Antibody mutations at the surface of a TonB C-terminal domain

An aspartate on a loop, flanked by isoleucines on a strand and leucines on a helix, marked this site on a TonB C-terminal domain-containing protein from unclassified Candidatus Hydrogenedentes. The binder was an antibody Fv. All structures and binding effects described here were model predictions, and experiments might show something different.

Target sequence: MARTPVRAERSEAKIVERLPTELDVWGSLVQRKVERLWVVPGGIALDAEETTAEVSFVVDRDGNLVGDPIIIKHASDLRLGESGLRAILLAAPFPPLPESFARSQQRVVYGFSLHR

Starting design: VH: QVQLVQSGGEVKKPGASVKVSCKASGYAFLNFGISWVRQAPGQGLEWMGWINPYSGSTNYEQKFQGRVTMTTDTSTGTAYMELRSLTSDDTAVYYCARWLILGSSSSTSSILTVWGQGTTVTVSS VL: DIQLTQSPDSLAVSLGERATINCKSSQSLFNSDNKLNILAWYQQKPGQPPKLLIYWASKRRSGVPDRFSGSGSGTDFTLTISSLQAEDVAVYYCQQSLSSPPTFGGGTKVDIK

The predicted pose of the binder on its target:
Amino acid sequence: MARTPVRAERSEAKIVERLPTELDVWGSLVQRKVERLWVVPGGIALDAEETTAEVSFVVDRDGNLVGDPIIIKHASDLRLGESGLRAILLAAPFPPLPESFARSQQRVVYGFSLHR
Amino acid sequence: QVQLVQSGGEVKKPGASVKVSCKASGYAFLNFGISWVRQAPGQGLEWMGWINPYSGSTNYEQKFQGRVTMTTDTSTGTAYMELRSLTSDDTAVYYCARWLILGSSSSTSSILTVWGQGTTVTVSS
Amino acid sequence: DIQLTQSPDSLAVSLGERATINCKSSQSLFNSDNKLNILAWYQQKPGQPPKLLIYWASKRRSGVPDRFSGSGSGTDFTLTISSLQAEDVAVYYCQQSLSSPPTFGGGTKVDIK
Repeated sequence: MARTPVRAERSEAKIVERLPTELDVWGSLVQRKVERLWVVPGGIALDAEETTAEVSFVVDRDGNLVGDPIIIKHASDLRLGESGLRAILLAAPFPPLPESFARSQQRVVYGFSLHR
Repeated sequence: QVQLVQSGGEVKKPGASVKVSCKASGYAFLNFGISWVRQAPGQGLEWMGWINPYSGSTNYEQKFQGRVTMTTDTSTGTAYMELRSLTSDDTAVYYCARWLILGSSSSTSSILTVWGQGTTVTVSS
Repeated sequence: DIQLTQSPDSLAVSLGERATINCKSSQSLFNSDNKLNILAWYQQKPGQPPKLLIYWASKRRSGVPDRFSGSGSGTDFTLTISSLQAEDVAVYYCQQSLSSPPTFGGGTKVDIK
């Protein structure tokens, strides 16, 4: 059965844990890449108790994922976090960390939300 | 460091049961499904089933229905696979393997990112 | 059940040359919900567990050398090793997880010529 699109539905994919300020530009590049690759799951109830999922991942200096991304906060519908994980995996490798950044790795927490 | 460490090899007689353990470390156990895969000597890989440690749900390959049980102990982060009514055809190396994520989607249910070292089970009369 | 047929059963390739392994599925592996082909490639060296190389047909797992690449869609898939190294001697398996039960190909043994 075909579903009518939800007119007020908004989807949002963004970094939700504050990054060091020297990574502001880098974070914007990461967000642009992930947003383009996120396939929002259809049929998720917007009146569910929780409509945000969060994925944690680590990026090395060259932009590669270190280990596997982890869903650290589940939405009521598990497909939301799963879709976010797929987007992160497809987006890797990310842009390299700036050469001026002191650390060799950076943790990112990325939120995937549906709103009315 | 993400790691799956399995119990030691076992020698069994036909008709007996074996229970293999798979201790997970270095990650949040409830966030990832566990599949069990076996490999007979000189043969390819054979999927046996999976368990979702968050829900306790299982899915077994048809040939093992009725004689396999997969469980978890979330307090220790350990998965178990018990195979009953053993025959010589069950001689194999048994692997546990962790999924990409906890999920119900077929796209993620059997992508096996971390494997245990394997447990050799020998069934001989 | 979805059957996967690998070819060849074995091949020998000179160091530095290209190795090509094929996997054919009895049914399309395309998932219309997420637009991905649900096929993975594993490497298994003697005495070791399998190691994931490629998933979703073409996505290389982090840490896997870029000489490994996957391609194909629908029913026909290929694993390519662009410049064979000594450490690449192994058996390679394709695996589908589009539908239950997940199934493996029969394996392809790669040796140095």

Binder residues are labelled HC or LC, for heavy or light chain, and numbered sequentially along each. At the start, HC Arg98 and LC Arg61 formed salt bridges with target Asp68, while HC Asn31 and Phe32 lay against target Ile70. HC Leu100 and Ile101, with LC Asn34, Leu36 and Trp56, covered the helix bearing target Leu85, Arg86, Leu89 and Leu90. LC Lys59 and Ser62 hydrogen-bonded to the target's backbone.

The first mutant combined HC p.Asn31Lys and HC p.Leu100Ile, and predicted affinity fell sharply. The original residues had touched target Ile70 and Leu89, respectively. The mutations added a long cationic side chain and moved a hydrophobic branch closer to the backbone, but the complex could not be modelled reliably, and neither could be blamed alone.

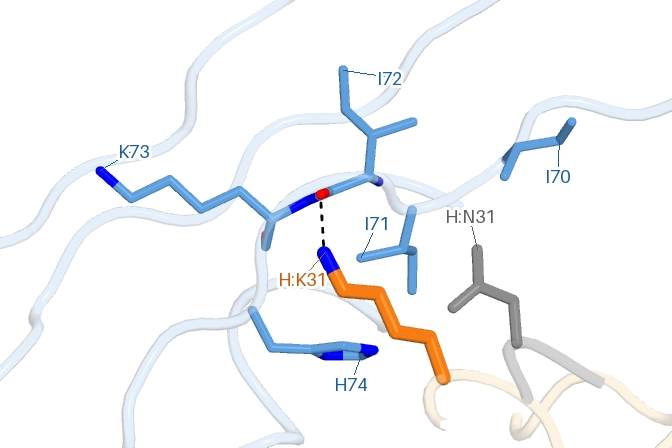
HC p.Asn31Lys near target Ile70 to His74, with the old side chain in gray, the new in orange and target residues in blue. Dashes in these pictures mark polar contacts in a single prediction; only those that persist from model to model count as bonds in the text.

LC p.Leu98Tyr, in CDR-L3, was predicted to be deleterious. Neither the leucine nor the larger aromatic ring made lasting contact with the target, so the contacts left the loss unexplained.

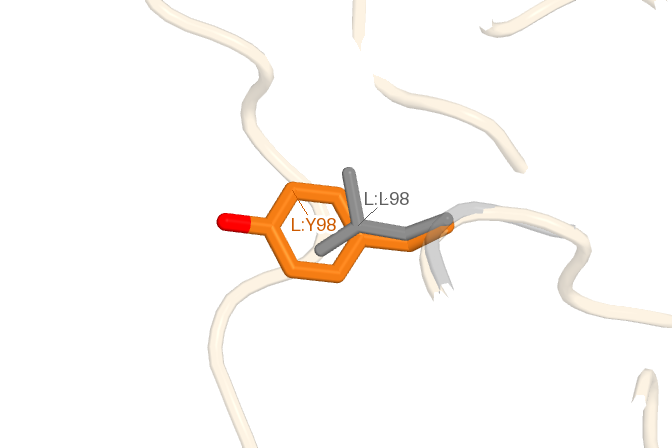
LC p.Leu98Tyr, with no target residue close enough to draw.

Together, HC p.Phe32Met, p.Arg98Phe, p.Ser105Tyr and p.Thr108Ser were predicted to destabilize the complex severely. HC Phe32 had rested on target Ile70 and HC Arg98 had paired with target Asp68, whereas the other two positions had no regular partner. No dependable binding geometry emerged. Phenylalanine cannot form a salt bridge, which offered a plausible cause, though it was not tested alone.

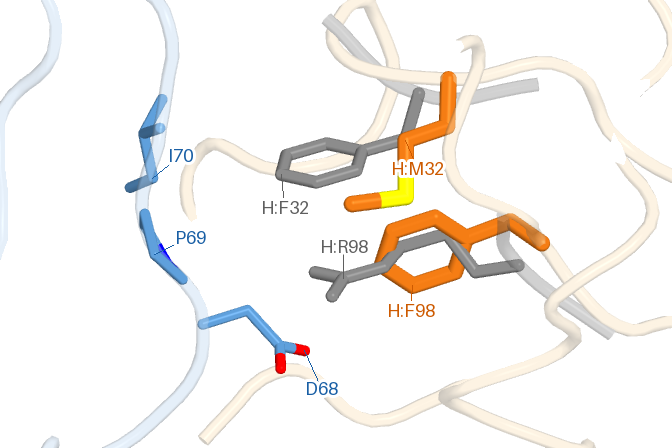
HC p.Phe32Met and p.Arg98Phe, laid onto the earlier pose beside target Asp68, Pro69 and Ile70.

With LC p.Phe30Leu, predicted affinity decreased. Neither side chain at this CDR-L1 position engaged the target. Elsewhere, LC Asn34 came off target Arg86 and the backbone of HC Gly103 gained a hydrogen bond to target Glu82, suggesting an indirect effect on how the loops sat.

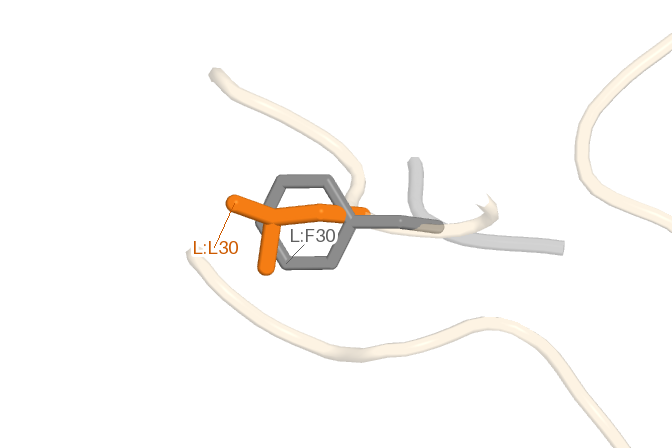
LC p.Phe30Leu, with no target residue in drawing range.

The pair HC p.Leu100Ile and LC p.Ile38Glu was predicted to be neutral, and the starting design remained the running best. Isoleucine met target Leu89 as leucine had, and LC position 38 stayed out of contact despite its new charge. Either aliphatic isomer therefore seemed able to serve this part of the helix.

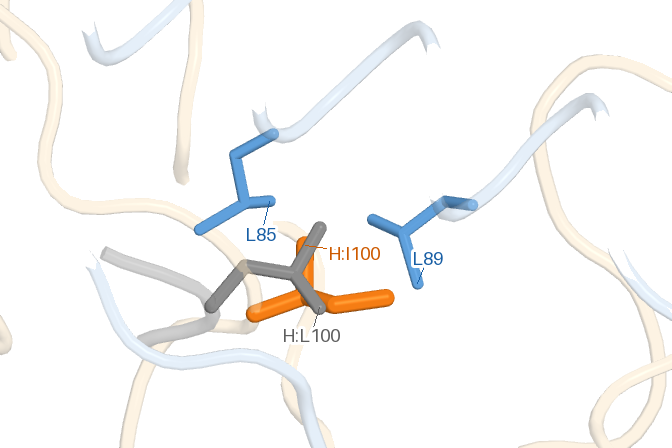
HC p.Leu100Ile beside target Leu85 and Leu89.

The next mutant carried HC p.Arg98Tyr and p.Thr113Tyr with LC p.Asn34Asp and p.Lys59Arg, and predicted affinity fell. HC position 98 lost its salt bridge to target Asp68, although HC Tyr113 now hydrogen-bonded to that aspartate, which threonine had only grazed. LC Asp34 turned a packing contact with target Arg86 into a salt bridge. LC Arg59 kept the lysine's bonds to the backbone of target Leu89 and Ala92 but let go of Leu90.

The antibody also shifted, bringing HC Tyr27 onto target Ile70 and HC Tyr54 onto target Ser76 and Leu78, while HC Phe32, Leu100 and Ile101 lost their hydrophobic contacts. The new interactions apparently did not repay these losses.

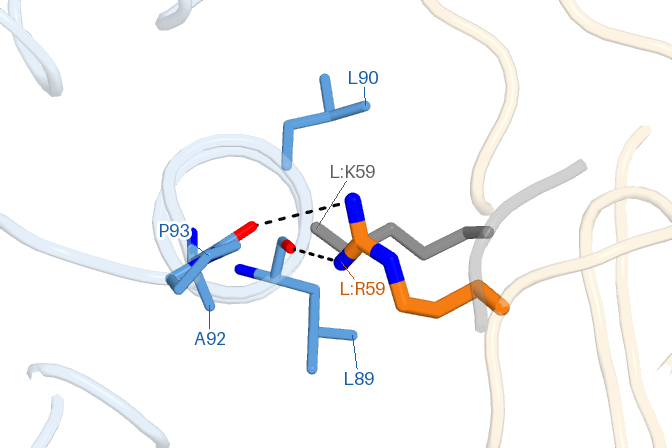
LC p.Lys59Arg with target Leu89, Leu90, Ala92 and Pro93.

Combining HC p.Leu100Phe with LC p.Ser62Asp was predicted to be strongly deleterious. The leucine had contacted target Leu89 and the serine had bonded to the backbone of target Leu65, but the mutant's placement was uncertain. The ring may have crowded the helix, or the carboxylate may have been a poor partner for backbone near target Asp68.

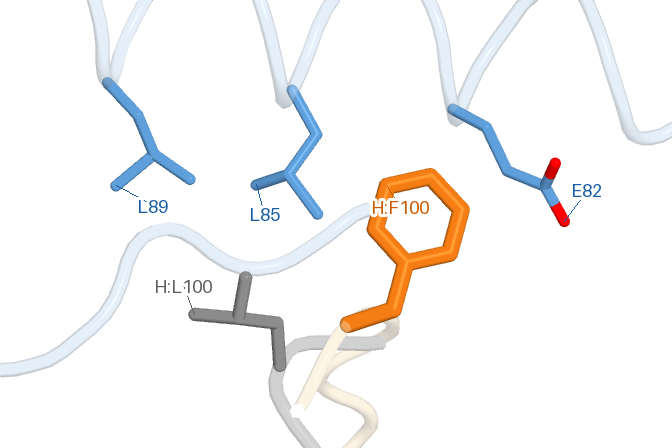
HC p.Leu100Phe near target Glu82, Leu85 and Leu89.

With HC p.Ala28Pro, p.Asn31Lys, p.Leu100Ile and p.Gly103Asn, predicted affinity rose, and all four were carried forward. In CDR-H1, HC Pro28 reached target Ile70, which alanine had not, and HC Lys31 kept its position's contact with Ile70 while adding a hydrogen bond to the backbone of target Ile71. HC Ile100 stayed on target Leu89, and HC Asn103, like the glycine, only brushed target Glu82. HC Thr113 gained a hydrogen bond to target Asp68.

The lysine and isoleucine had fared badly as a pair in the first mutant, so the proline, the asparagine or both made the difference. Proline may have stiffened its loop while offering a nonpolar ring to the strand.

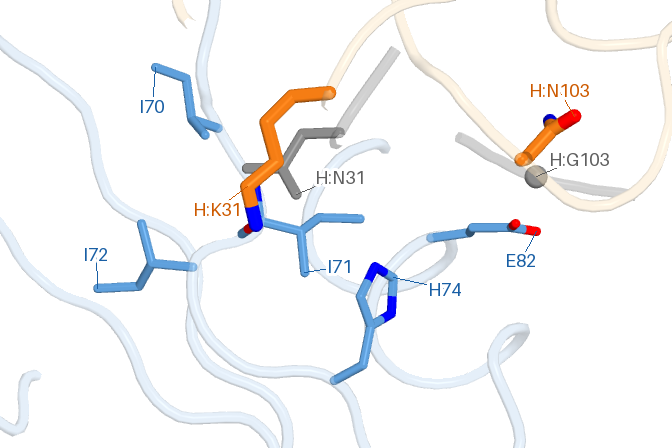
HC p.Asn31Lys and p.Gly103Asn with target Ile70, Ile71, Ile72, His74 and Glu82.

On that background, HC p.Leu112Met was predicted to stabilize the complex, and it joined the running best. Neither residue at this CDR-H3 position held a target contact, but HC Ile100 now reached target Asp68 and framework residue LC Tyr55 settled against target Leu89. The flexible methionine may have let nearby side chains fit more closely.

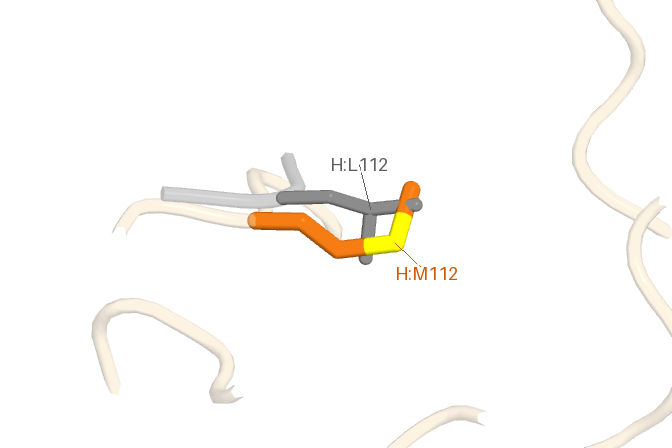
HC p.Leu112Met, with no target residue near enough to show.

After HC p.Ile101Val, predicted affinity decreased steeply. In the running best, this isoleucine had touched target Ile71, Glu82 and Leu85, spanning strand and helix. Valine kept none of those contacts, probably because, with one carbon fewer, it lacked the reach.

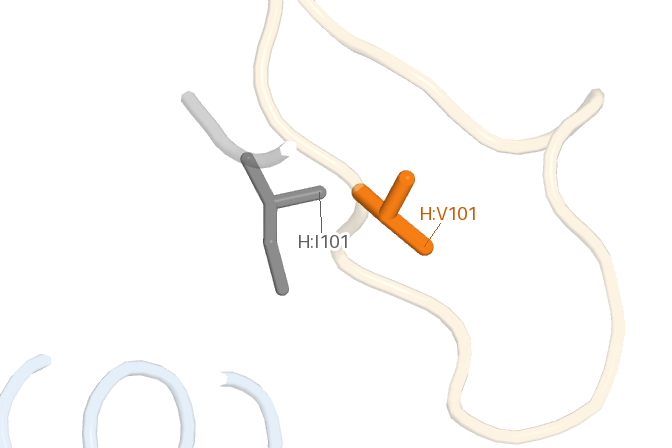
HC p.Ile101Val, with the old binder laid onto the new pose and no target residue close enough to draw.

HC p.Tyr54Ser left predicted affinity about the same and was not kept. This CDR-H2 position had no persistent target contact before or after, consistent with the ring being dispensable in this pose.

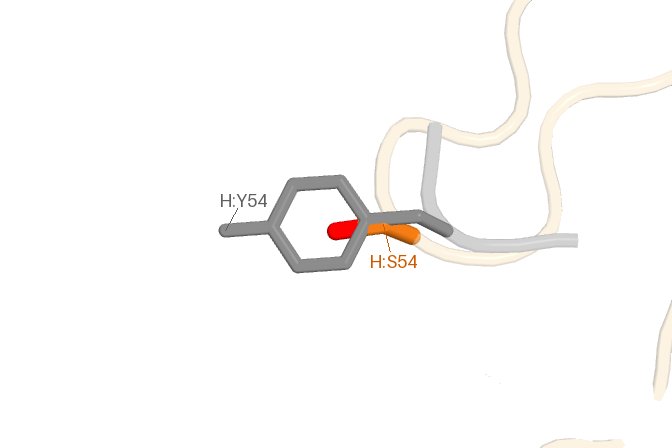
HC p.Tyr54Ser, with no target residue in drawing range.

HC p.Pro28Phe was predicted to destabilize the complex greatly. Proline had sat against target Ile70, and with phenylalanine no trustworthy arrangement was found. Hydrophobicity alone thus seemed insufficient, and proline's compact size or backbone restraint may have mattered.

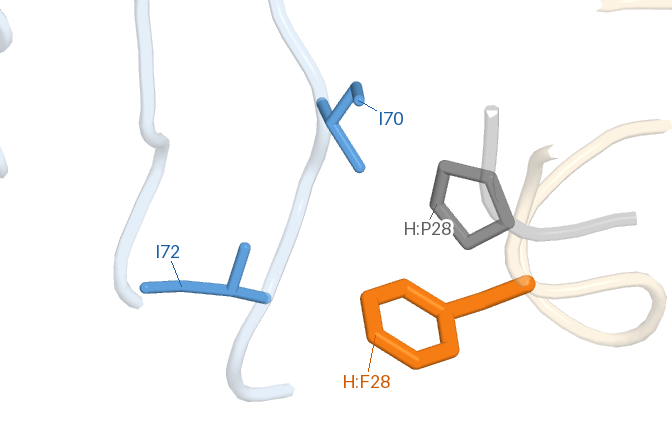
HC p.Pro28Phe beside target Ile70 and Ile72.

When HC p.Arg98Gly accompanied LC p.Asp33Leu, p.Leu36Ile and p.Tyr55Lys, predicted affinity fell far below that of the running best. HC Arg98 had bridged to target Asp68, and LC Tyr55 had lain on target Leu89. LC Asp33 had only skimmed target Val39, as LC Leu36 had target Arg86 and Leu90. The mutant could not be placed with confidence. Removal of the salt bridge and of the aromatic packing were the likeliest causes, but neither was isolated.

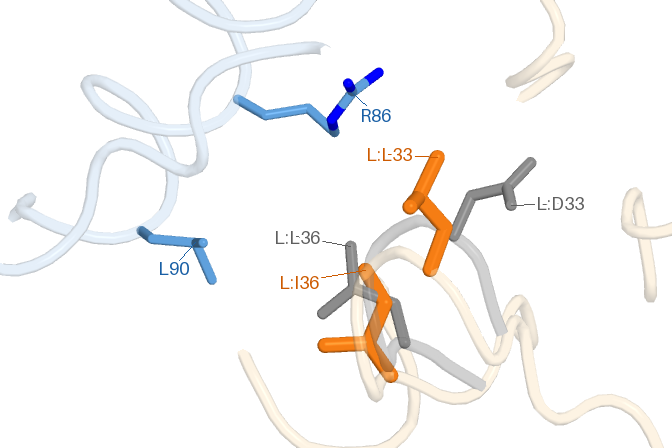
LC p.Asp33Leu and p.Leu36Ile, laid onto the earlier pose near target Arg86 and Leu90.

The CDR-L2 mutation LC p.Arg61Glu was predicted to be highly deleterious. The arginine had formed a salt bridge with target Asp68, and the mutant had no well-defined binding mode. Reversing the charge presumably replaced attraction with repulsion, for which HC Arg98 could not compensate.

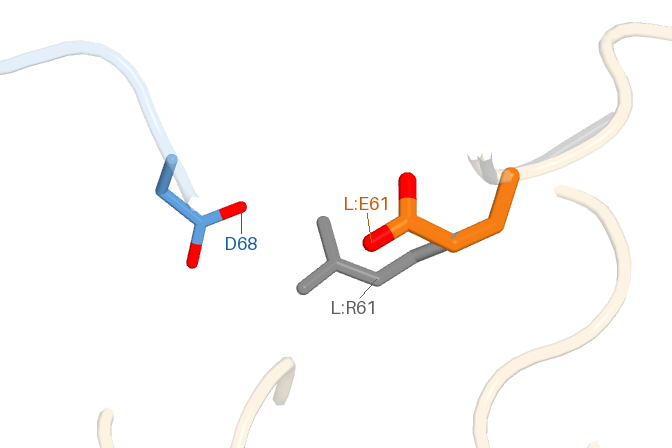
LC p.Arg61Glu, laid onto the earlier pose beside target Asp68.

With HC p.Ser109Gly and LC p.Phe30Leu, predicted affinity increased, and both entered the running best. Neither position engaged the target before or after. Elsewhere, HC Phe32 gained contact with target Asp68, HC Ile100 reached target Leu85, and the bond from HC Lys31 to the backbone of target Ile71 reappeared. HC Ile101 left target Glu82, while target Leu89 lost its packing with LC Tyr55 and its backbone bond to LC Lys59. Because the LC mutation alone had hurt the starting design, the gain may have come from glycine letting CDR-H3 resettle, or from the changed background.

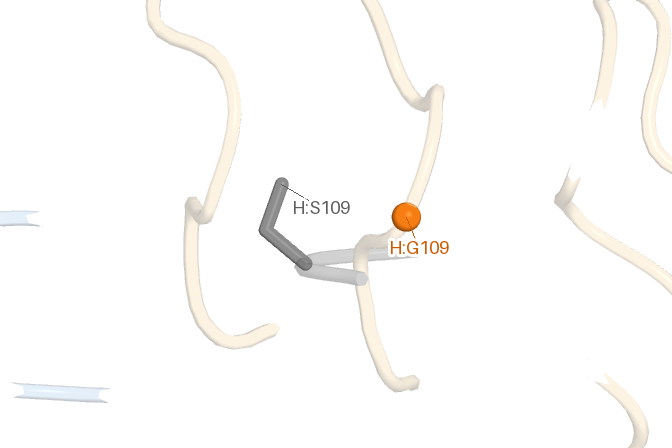
HC p.Ser109Gly, with the old binder laid onto the new pose and no target residue near enough to show.

A mutant bearing HC p.Lys31Asn, p.Ile101Leu and p.Leu102Asp with LC p.Ser62Gln showed a large decrease in predicted affinity. HC Asn31 preserved the lysine's contacts, and HC Leu101 lost the isoleucine's faint touch on target Leu85. HC Leu102 had covered target Leu85 and Arg86, whereas aspartate sat against the like-charged target Glu82. LC Gln62 leaned on target Leu65 and bonded to the backbone of target Gly67 instead.

HC Ser104 and LC Lys59 gained hydrogen bonds, but HC Ile100 and LC Tyr55 lost their hold on target Leu89, and LC Lys59 its packing against target Leu90. Trading hydrophobic cover for charge repulsion at HC position 102 seemed the best explanation, although the other mutations may have contributed.

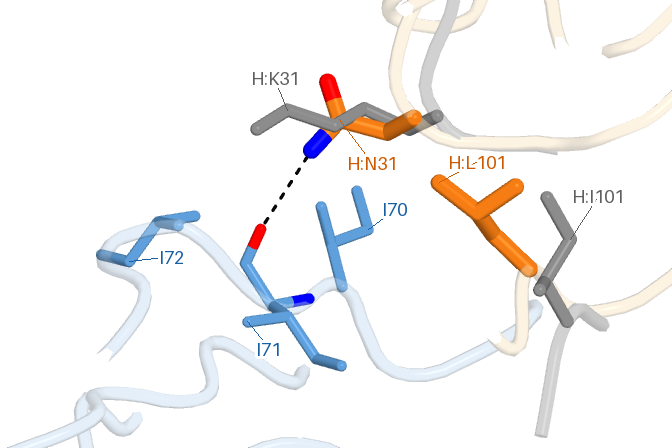
HC p.Lys31Asn and p.Ile101Leu with target Ile70, Ile71 and Ile72.

HC p.Asn103Lys was predicted to destabilize the complex severely. The asparagine had made only glancing contact with target Glu82, and the mutant yielded no reliable model of the complex. Lysine might have been expected to pair with that glutamate, so the contacts did not explain the result.

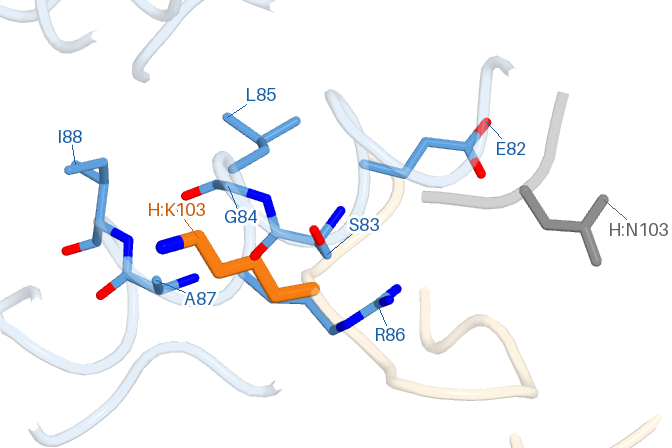
HC p.Asn103Lys, laid onto the earlier pose alongside target Glu82 to Ile88.

The best design overall carried HC p.Ala28Pro, p.Asn31Lys, p.Leu100Ile, p.Gly103Asn, p.Ser109Gly and p.Leu112Met, with LC p.Phe30Leu. Its predicted affinity was far above that of the start, and its interface was modelled with confidence.

Final design: VH: QVQLVQSGGEVKKPGASVKVSCKASGYPFLKFGISWVRQAPGQGLEWMGWINPYSGSTNYEQKFQGRVTMTTDTSTGTAYMELRSLTSDDTAVYYCARWIILNSSSSTGSIMTVWGQGTTVTVSS VL: DIQLTQSPDSLAVSLGERATINCKSSQSLLNSDNKLNILAWYQQKPGQPPKLLIYWASKRRSGVPDRFSGSGSGTDFTLTISSLQAEDVAVYYCQQSLSSPPTFGGGTKVDIK

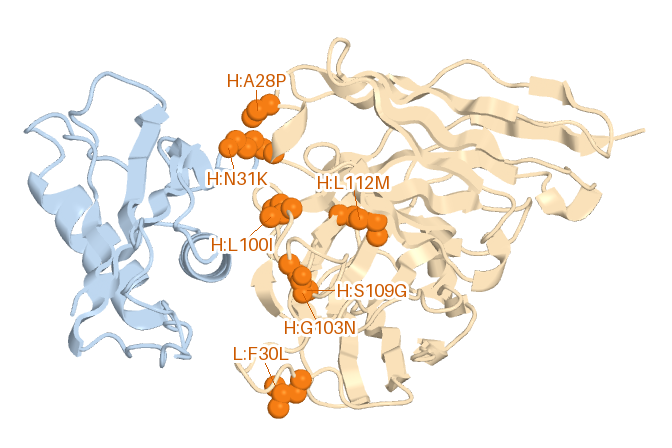
The whole final complex, with the target in pale blue, the binder in pale orange and side chains that differ from the start as orange spheres.

The predictions favored a binder that met target Asp68 with positive charge, from HC Arg98 and LC Arg61, supported by a hydrogen bond from HC Thr113. The evidence was most direct for LC Arg61, since HC Arg98 was only ever replaced alongside other mutations. At target Ile70 they favored compact HC Pro28 beside aromatic HC Phe32, with HC Lys31 bonding to the strand's backbone, as asparagine also could.

Along the target helix, the preferred cover was aliphatic at HC positions 100 and 102 and LC position 36, and aromatic at LC Trp56. LC Tyr55, Lys59 and Ser62 supplied hydrogen bonds to the target's backbone. Isoleucine remained the choice at HC position 101, although its final contact was faint.

The predictions disfavored glutamate at LC position 61 and, in HC, phenylalanine at 28, valine at 101 and lysine at 103. Less certainly, they argued against a ring at HC position 100 or an acid at HC position 102. Residues outside the contact surface moved predicted affinity in both directions, and the same mutations fared differently in different company, so each needed judging in its own background.